# Side-chain swaps in a minibinder against ribosomal protein bL9

Target, large ribosomal subunit protein bL9: MKVLLIKDVKALGKAGEIKEVKDGYGQNFLIAKGFAKAATNEVLRKYESDKKKEAENLRFEIANLEKLKEELSKITLEISKPVGANGSLFGGVTKDEIAHALKEQSHIEIDKKSLECDTLKSLGIHEVSVKLGHAIHAKFNINIKAE

Starting minibinder: MSEARIRAAASAEAKKLVKRFERRGKGGYKALMEFMRKMQEQPDDSEFSRALLRALMILYISLRRKEQ

In silico complex, binder last:
């Protein structure tokens, strides 16, 4: 019988491959245990349709994350902080403050857990990264000014 | 309506919509992806529609991580 592998099977093949197997092995192990489906025309058409849809969804997601990355790259946040006698910041600028400033100034709500930065401890321009998934890292700027 | 007010309105609408997909439980992020694809298929290039899609994509990232 011909089977479509749904999962990788050691010594037989990888998910998505069609294999010819003995009927007993196919029915009583591969199909029964959820490693494969019978390679009927209906099953193969649905598998190819589902794979195409997954690829389309991935392309859509990546395209829109790249648009978000481009939008973020144009942003410079303005944050005013009090400074000490030596010009250093009191406590610095945290991820919570950065996420809040991004929301208030640009109306872009990013989970602070997606921010890739340490506490910012000096005045001036800083670059902050945001992980968006799929190895896409967006960047925006923060200008920290003395009050 | 200013750009900032449009973005704020879009963010609020996005949060409302995503709550509906979260209430579905498992598979909610996939349903949200289908909704976003359907929305982009419509020929609406308004600033609100672009801001809404952006806000939805941000929330989709979080929802997908919770379900994975």
């Amino acid at each position: 019988m011909k089977v479509l592998l749904i999962k990788d099977v050691k010594a037989l093949g990888k998910a998505g491959e069609i294999k010819e197997v003995k009927d007993g092995y196919g029915q009583n192990f591969l199909i029964a245990k959820g490693f494969a489906k019978a390679a009927t025309n209906e099953v193969l058409r649905k598998y190819e349709s589902d794979k195409k849809k997954e690829a389309e969804n991935l392309r859509f997601e990546i395209a829109n994350l790249e648009k978000l990355k481009e939008e973020l790259s144009k942003i410079t946040l303005e944050i005013s902080k009090p400074v000490g006698a030596n010009g250093s910041l009191f406590g610095g600028v945290t991820k919570d403050e950065i996420a809040h400033a991004l929301k208030e100034q640009s109306h872009i709500e990013i989970d602070k857990k997606s921010l890739e930065c340490d506490t910012l401890k000096s005045l001036g321009i800083h670059e902050v990264s945001v992980k968006l998934g799929h190895a896409i890292h967006a960047k925006f700027n923060i200008n920290i000014k003395a009050e | 309506m200013s750009e900032a007010r449009i973005r704020a309105a879009a963010s609020a609408e996005a949060k409302k919509l995503v709550k509906r997909f979260e209430r579905r439980g498992k598979g909610g992020y996939k349903a949200l992806m289908e909704f976003m694809r359907k929305m982009q298929e419509q020929p609406d290039d308004s600033e609100f529609s672009r801001a809404l899609l952006r806000a939805l994509m941000i929330l989709y990232i979080s929802l997908r991580r919770k379900e994975q």

All structures and binding effects described here came from computer prediction, not laboratory measurement.

## L53F and I58K

Carrying L53F and I58K, the binder was predicted to be far weaker than the baseline, the best design so far (here, the starting one). In the binder's third helix, L53 had grazed target F60 and N64, while I58 had rested against target L68 and I110. The mutant had no reliable pose. A charge beside those greasy residues could be costly, as could extra bulk at 53.

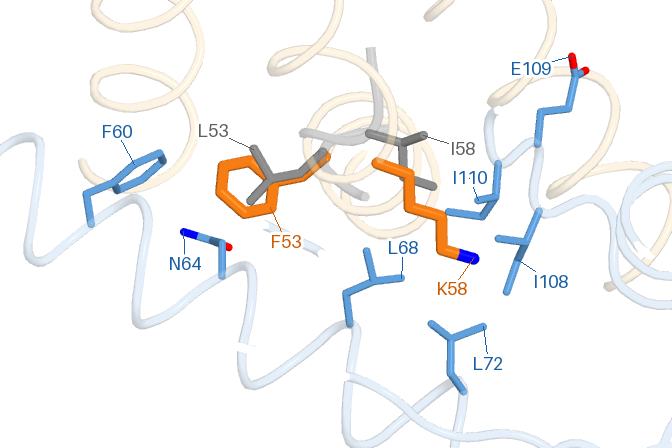
I58K and L53F laid onto the earlier pose near target F60, N64, L68 and I110, with old side chains gray, new ones orange and target residues blue. Here and below, any dashes link polar atoms that lie close in one sampled model; the description keeps to bonds found in a majority of the models.

## Y60R and S62N

For the Y60R/S62N mutant, predicted binding improved. Binder Y60 had hydrogen-bonded to target E61. Arginine formed a salt bridge there, leaned on target L65 and hydrogen-bonded to the backbone of L132. Position 62 only brushed target D111 before and after, so the long, positive arginine seemed the likelier contributor. Both swaps entered the baseline.

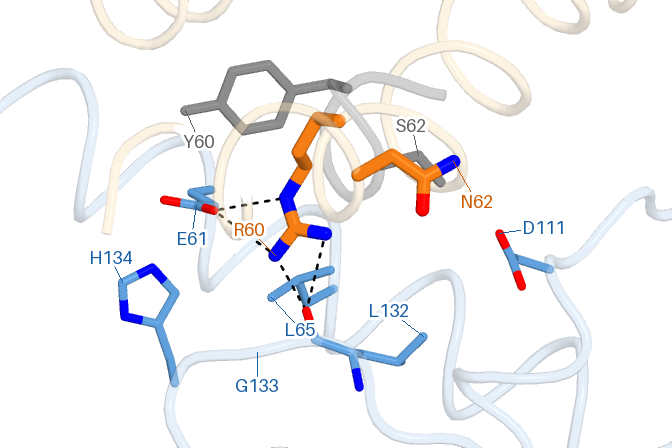
Y60R and S62N with target E61, L65, D111 and L132.

## E34Q and L53W

In simulations, the E34Q/L53W mutant bound far less favorably than the baseline. In the second helix, glutamine removed a negative charge and loosened contact with target K53. Tryptophan pressed against target N64, which leucine had hardly reached. Both aromatics tried at binder 53 accompanied large losses, hinting at limited room, though neither was tested alone.

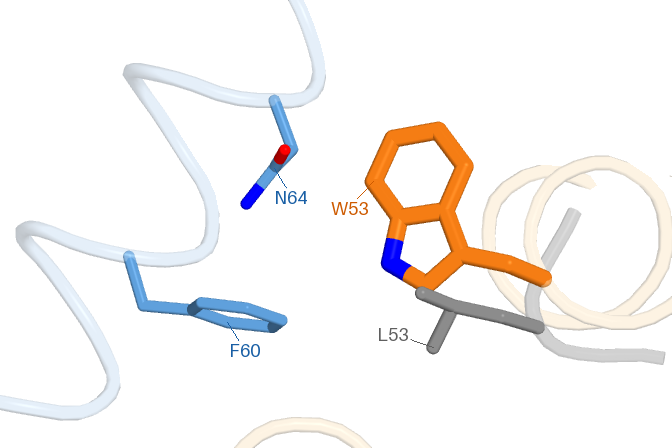
L53W with target F60 and N64.

## R7H and M33L

In silico, the R7H/M33L mutant's affinity improved over the baseline. In the first helix, histidine kept arginine's contact with target H107 but lost its hydrogen bond to the S106 backbone. Leucine lay against target N57 and E61, as methionine had. Binder R54 gained a hydrogen bond to the target's H107 backbone, but the contacts offered no clear explanation. Both swaps were kept.

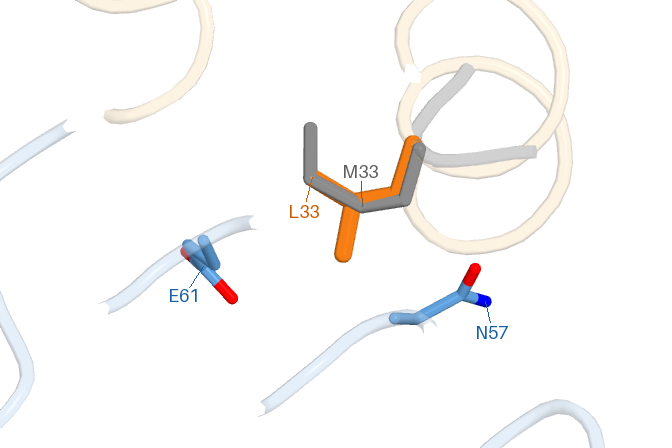
M33L with target N57 and E61.

## Y29W and R60M

The predicted affinity of the Y29W/R60M mutant came out behind the baseline's. Tryptophan lost binder Y29's hydrogen bond to target E61. Methionine, being uncharged, gave up R60's salt bridge to that same glutamate, along with its hold on target L65 and L132. Depriving E61 of both partners plausibly explained the decline.

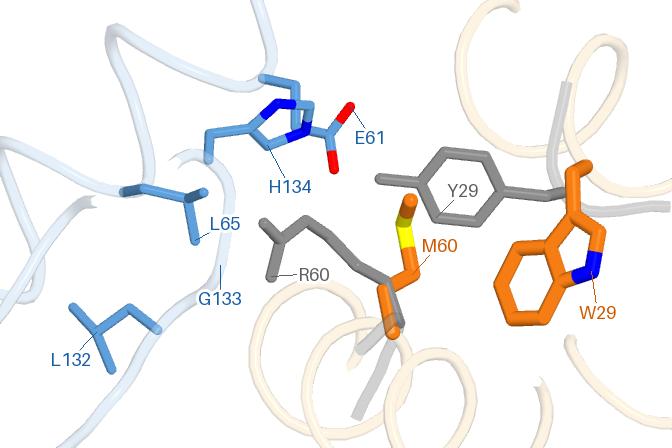
R60M and Y29W with target E61, L65 and L132.

## R37Q and I61L

Between the baseline and the R37Q/I61L mutant, the better predicted binder was the baseline. At binder 37, glutamine still hydrogen-bonded to target N57 and touched F60, but could not replace arginine's salt bridge to E56. Leucine at 61 met target L132 just as isoleucine had, making the missing charge the likelier cause.

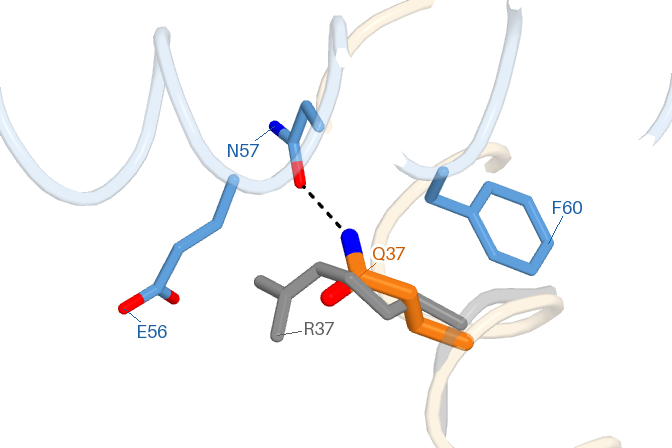
R37Q with target E56, N57 and F60.

## I58F and R64N

With I58F and R64N, the binder was predicted to be about as strong as the baseline, which stayed in place. Phenylalanine retained contact with target L68 and I110 and spread to L72, I108 and L132. Asparagine lost binder R64's faint touch on target G133 and H134. Either the wider hydrophobic contact added little or the swaps offset each other.

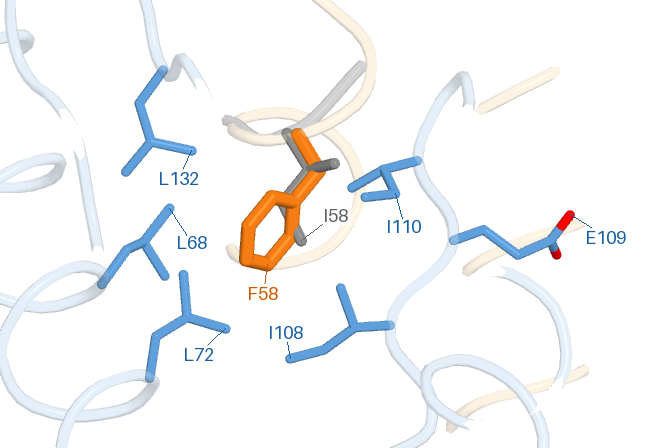
I58F with target L68, L72, I108, I110 and L132.

## K30A and I58L

For the K30A/I58L mutant, modelled binding remained essentially unchanged. Alanine removed binder K30's salt bridge to target D50, suggesting that this pair was dispensable. Leucine stayed on target L68 and traded I110 for I108, so the hydrophobic patch appeared to accept different shapes.

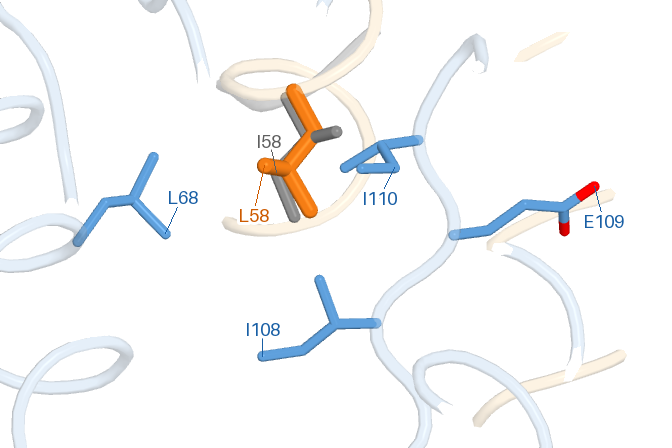
I58L with target L68, I108 and I110.

## L33Q and I58F

The simulated L33Q/I58F mutant bound much less favorably than the baseline. Glutamine stayed against target N57 and hydrogen-bonded to E61, while binder M36 lost contact with target F60. Phenylalanine again covered target L68, I108 and I110. Because I58F had been tolerated earlier, suspicion fell on position 33, where a hydrogen bond may have been poor compensation for a nonpolar side chain.

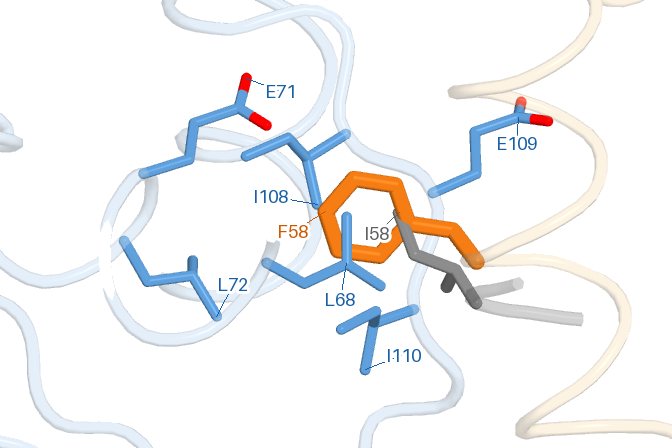
I58F with target L68, I108 and I110.

## E34F and I58L

The E34F/I58L mutant's computed affinity fell far below the baseline's. Binder E34 had sat loosely by target K53 and N57, whereas phenylalanine found no lasting partner. Leucine contacted target L68, I108 and I110. Its earlier tolerance pointed toward E34F, perhaps through loss of negative charge near the lysine, although such light contacts hardly explained so large a drop.

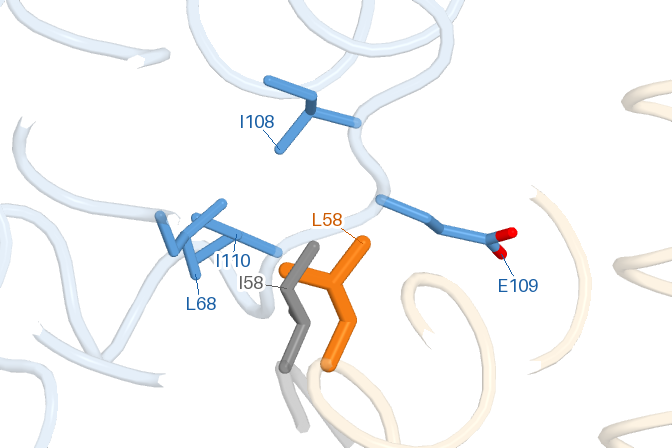
I58L with target L68, I108 and I110.

## Y29D and M57L

Set against the baseline, the Y29D/M57L mutant came out about even in predicted affinity. Aspartate dropped tyrosine's hydrogen bond to target E61, apparently affordable with binder R60 still present. Leucine kept methionine's contacts with target N64 and L65 and exchanged F60 and E61 for L68, preserving a nonpolar core.

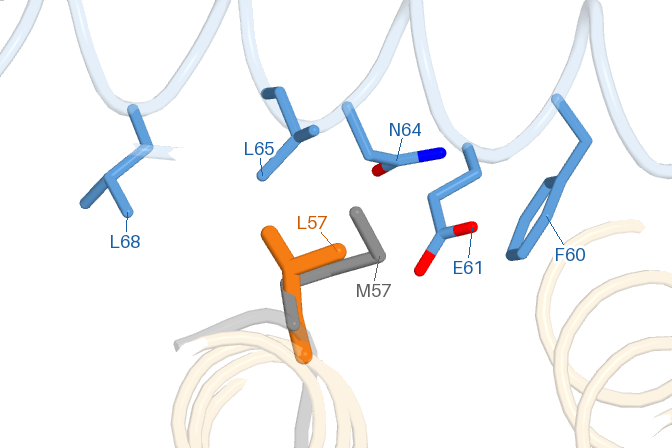
M57L with target F60, E61, N64, L65 and L68.

## E34L and R37Q

Of the baseline and the E34L/R37Q mutant, the model favored the baseline. Leucine no longer reached target K53 and only skimmed N57. Glutamine kept contact with target F60 but lost arginine's bonds to E56 and N57. This repeated decline with R37Q supported a role for positive charge there, though E34L may have contributed.

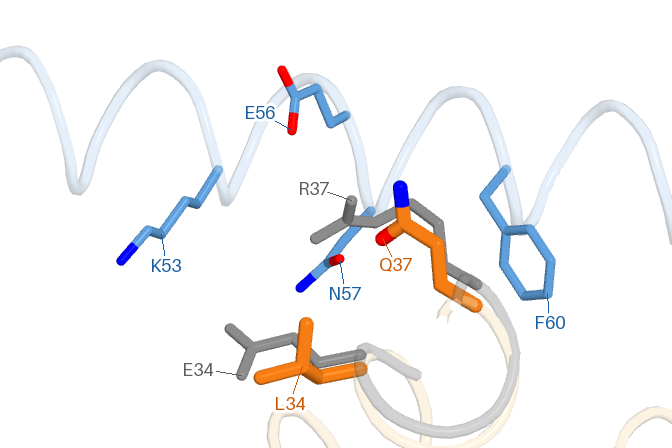
R37Q and E34L with target K53, E56, N57 and F60.

## M57N and I58R

Bearing M57N and I58R, the binder was predicted to be weaker than the baseline. Asparagine hydrogen-bonded to the target's N64 backbone but abandoned F60, E61 and L65. Arginine left target L68 and I110, touching I108 and forming a salt bridge with E71. The new polar bonds apparently could not repay the lost hydrophobic packing.

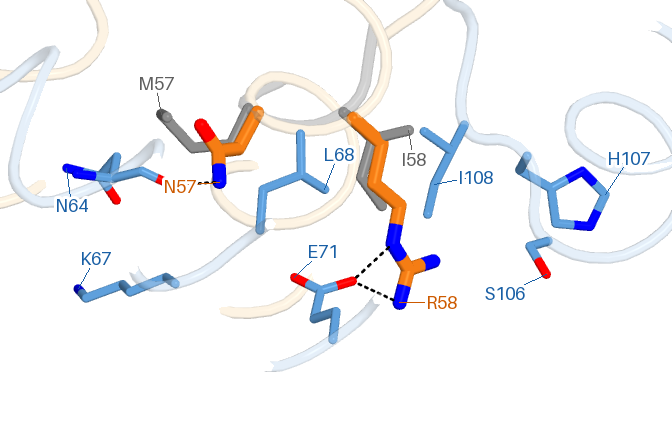
I58R and M57N near target N64, L68, E71 and I108, with the old binder laid onto the new pose.

## A4H and R37K

For the A4H/R37K mutant, expected binding held roughly steady. Histidine settled against target H107, which alanine had scarcely touched. Lysine preserved arginine's salt bridge to target E56, hydrogen bond to N57 and contact with F60. Alongside the glutamine results, this suggested that either long, positive side chain suited binder position 37.

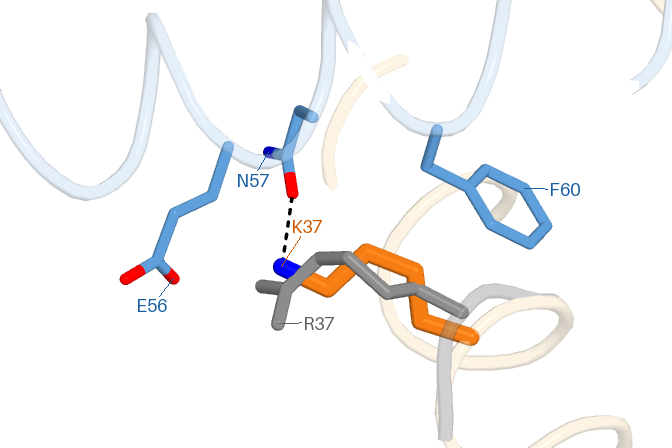
R37K with target E56, N57 and F60.

## A4S and R64Y

In simulations, the A4S/R64Y mutant bound about as favorably as the baseline. Serine, like alanine, only grazed target H107. Tyrosine lay more firmly than arginine against the target's G133–H134 loop and hydrogen-bonded to the H134 backbone. Since neither losing nor adding contact at binder 64 had shifted the outcome, the position seemed permissive.

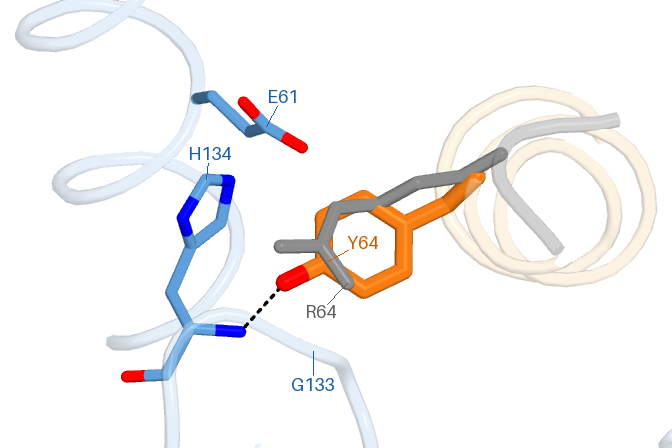
R64Y with target G133 and H134.

## Y29E and L33F

In silico, the Y29E/L33F mutant's affinity declined sharply from the baseline. Glutamate lost tyrosine's hydrogen bond to target E61. Phenylalanine added target F60 to leucine's contacts, while binder R37 packed less against target E56. The ring may have crowded this area. Repulsion between binder E29 and target E61 was also possible, though aspartate had been tolerated there.

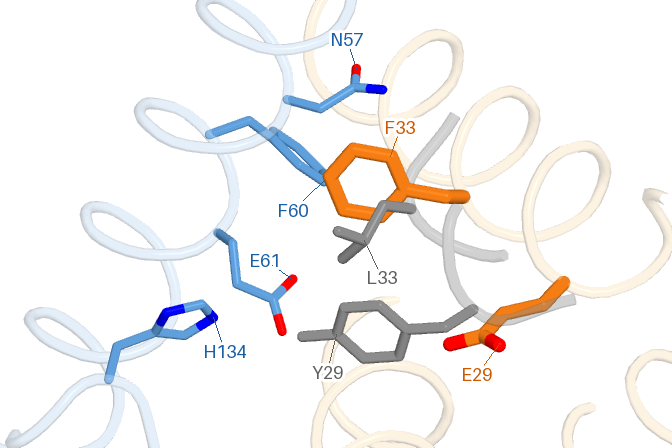
L33F and Y29E with target N57, F60 and E61.

## K15R and E34D

The modelled affinity of the K15R/E34D mutant came out level with the baseline's. Arginine maintained lysine's salt bridge to target E109, and aspartate hydrogen-bonded to target N57, which glutamate had only brushed. Both swaps conserved charge, whereas every neutral replacement at binder 34 had accompanied a decline.

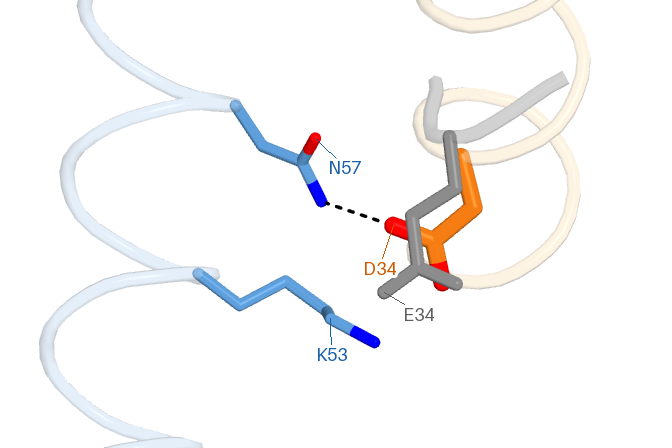
E34D with target K53 and N57.

## S11R and Y29S

Between the baseline and the S11R/Y29S mutant, the better predicted binder was the mutant. Arginine gave up binder S11's hydrogen bond to target E109 and took over contact with target H107 from binder H7. Serine at 29 lost the bond to target E61. Meanwhile, binder L33, I58 and I61 gained contacts with target F60, I108 and L65, respectively. Closer nonpolar packing may have helped, but neither swap could be credited alone. Both were kept.

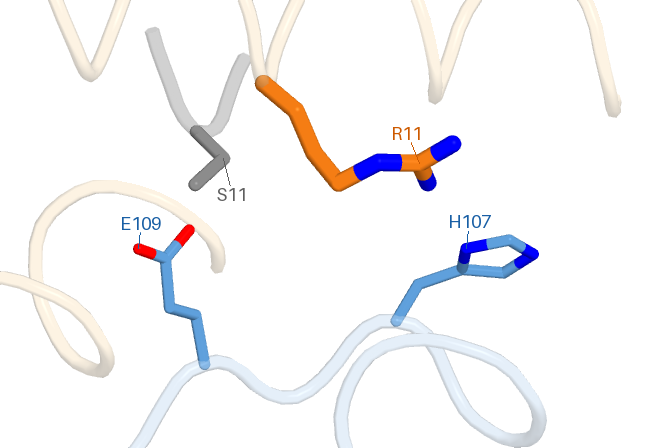
S11R with target H107 and E109.

## The final design

The best design combined R7H, S11R, Y29S, M33L, Y60R and S62N. It had a confidently modelled interface and was predicted to bind far better than the starting minibinder.

Final sequence: MSEARIHAAARAEAKKLVKRFERRGKGGSKALLEFMRKMQEQPDDSEFSRALLRALMILRINLRRKEQ

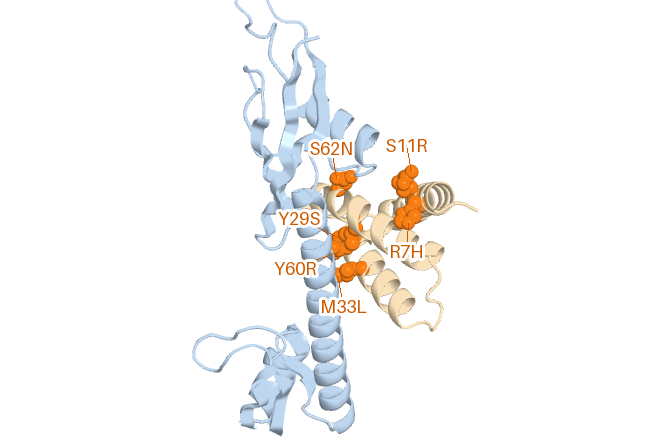
The final complex, with the target pale blue, the binder pale orange and side chains that differ from the start as orange spheres.

## What this target wants from a binder

The predictions favored a nonpolar core: binder L33 and M36 against target F60, methionine or leucine at 57 near L65, a hydrophobic residue at 58 on L68 and I108, and I61 against L65 and L132.

Around that core, they favored positive side chains facing target glutamates, particularly arginine or lysine at 37 for E56 and arginine at 60 for E61. Binder K15 and R54 also paired with target E109 and E71, while R11 rested on target H107 and N62 hydrogen-bonded to the backbone of the target's E109–D111 loop. An acidic residue was preferred at binder 34, and positions 4 and 64 appeared flexible.

Because swaps came in pairs, individual blame remained an inference. Still, the predictions argued against aromatics at binder 53, glutamine or phenylalanine at 33, polar or charged residues at 57 and 58, and removing the charge at 34, 37 or 60.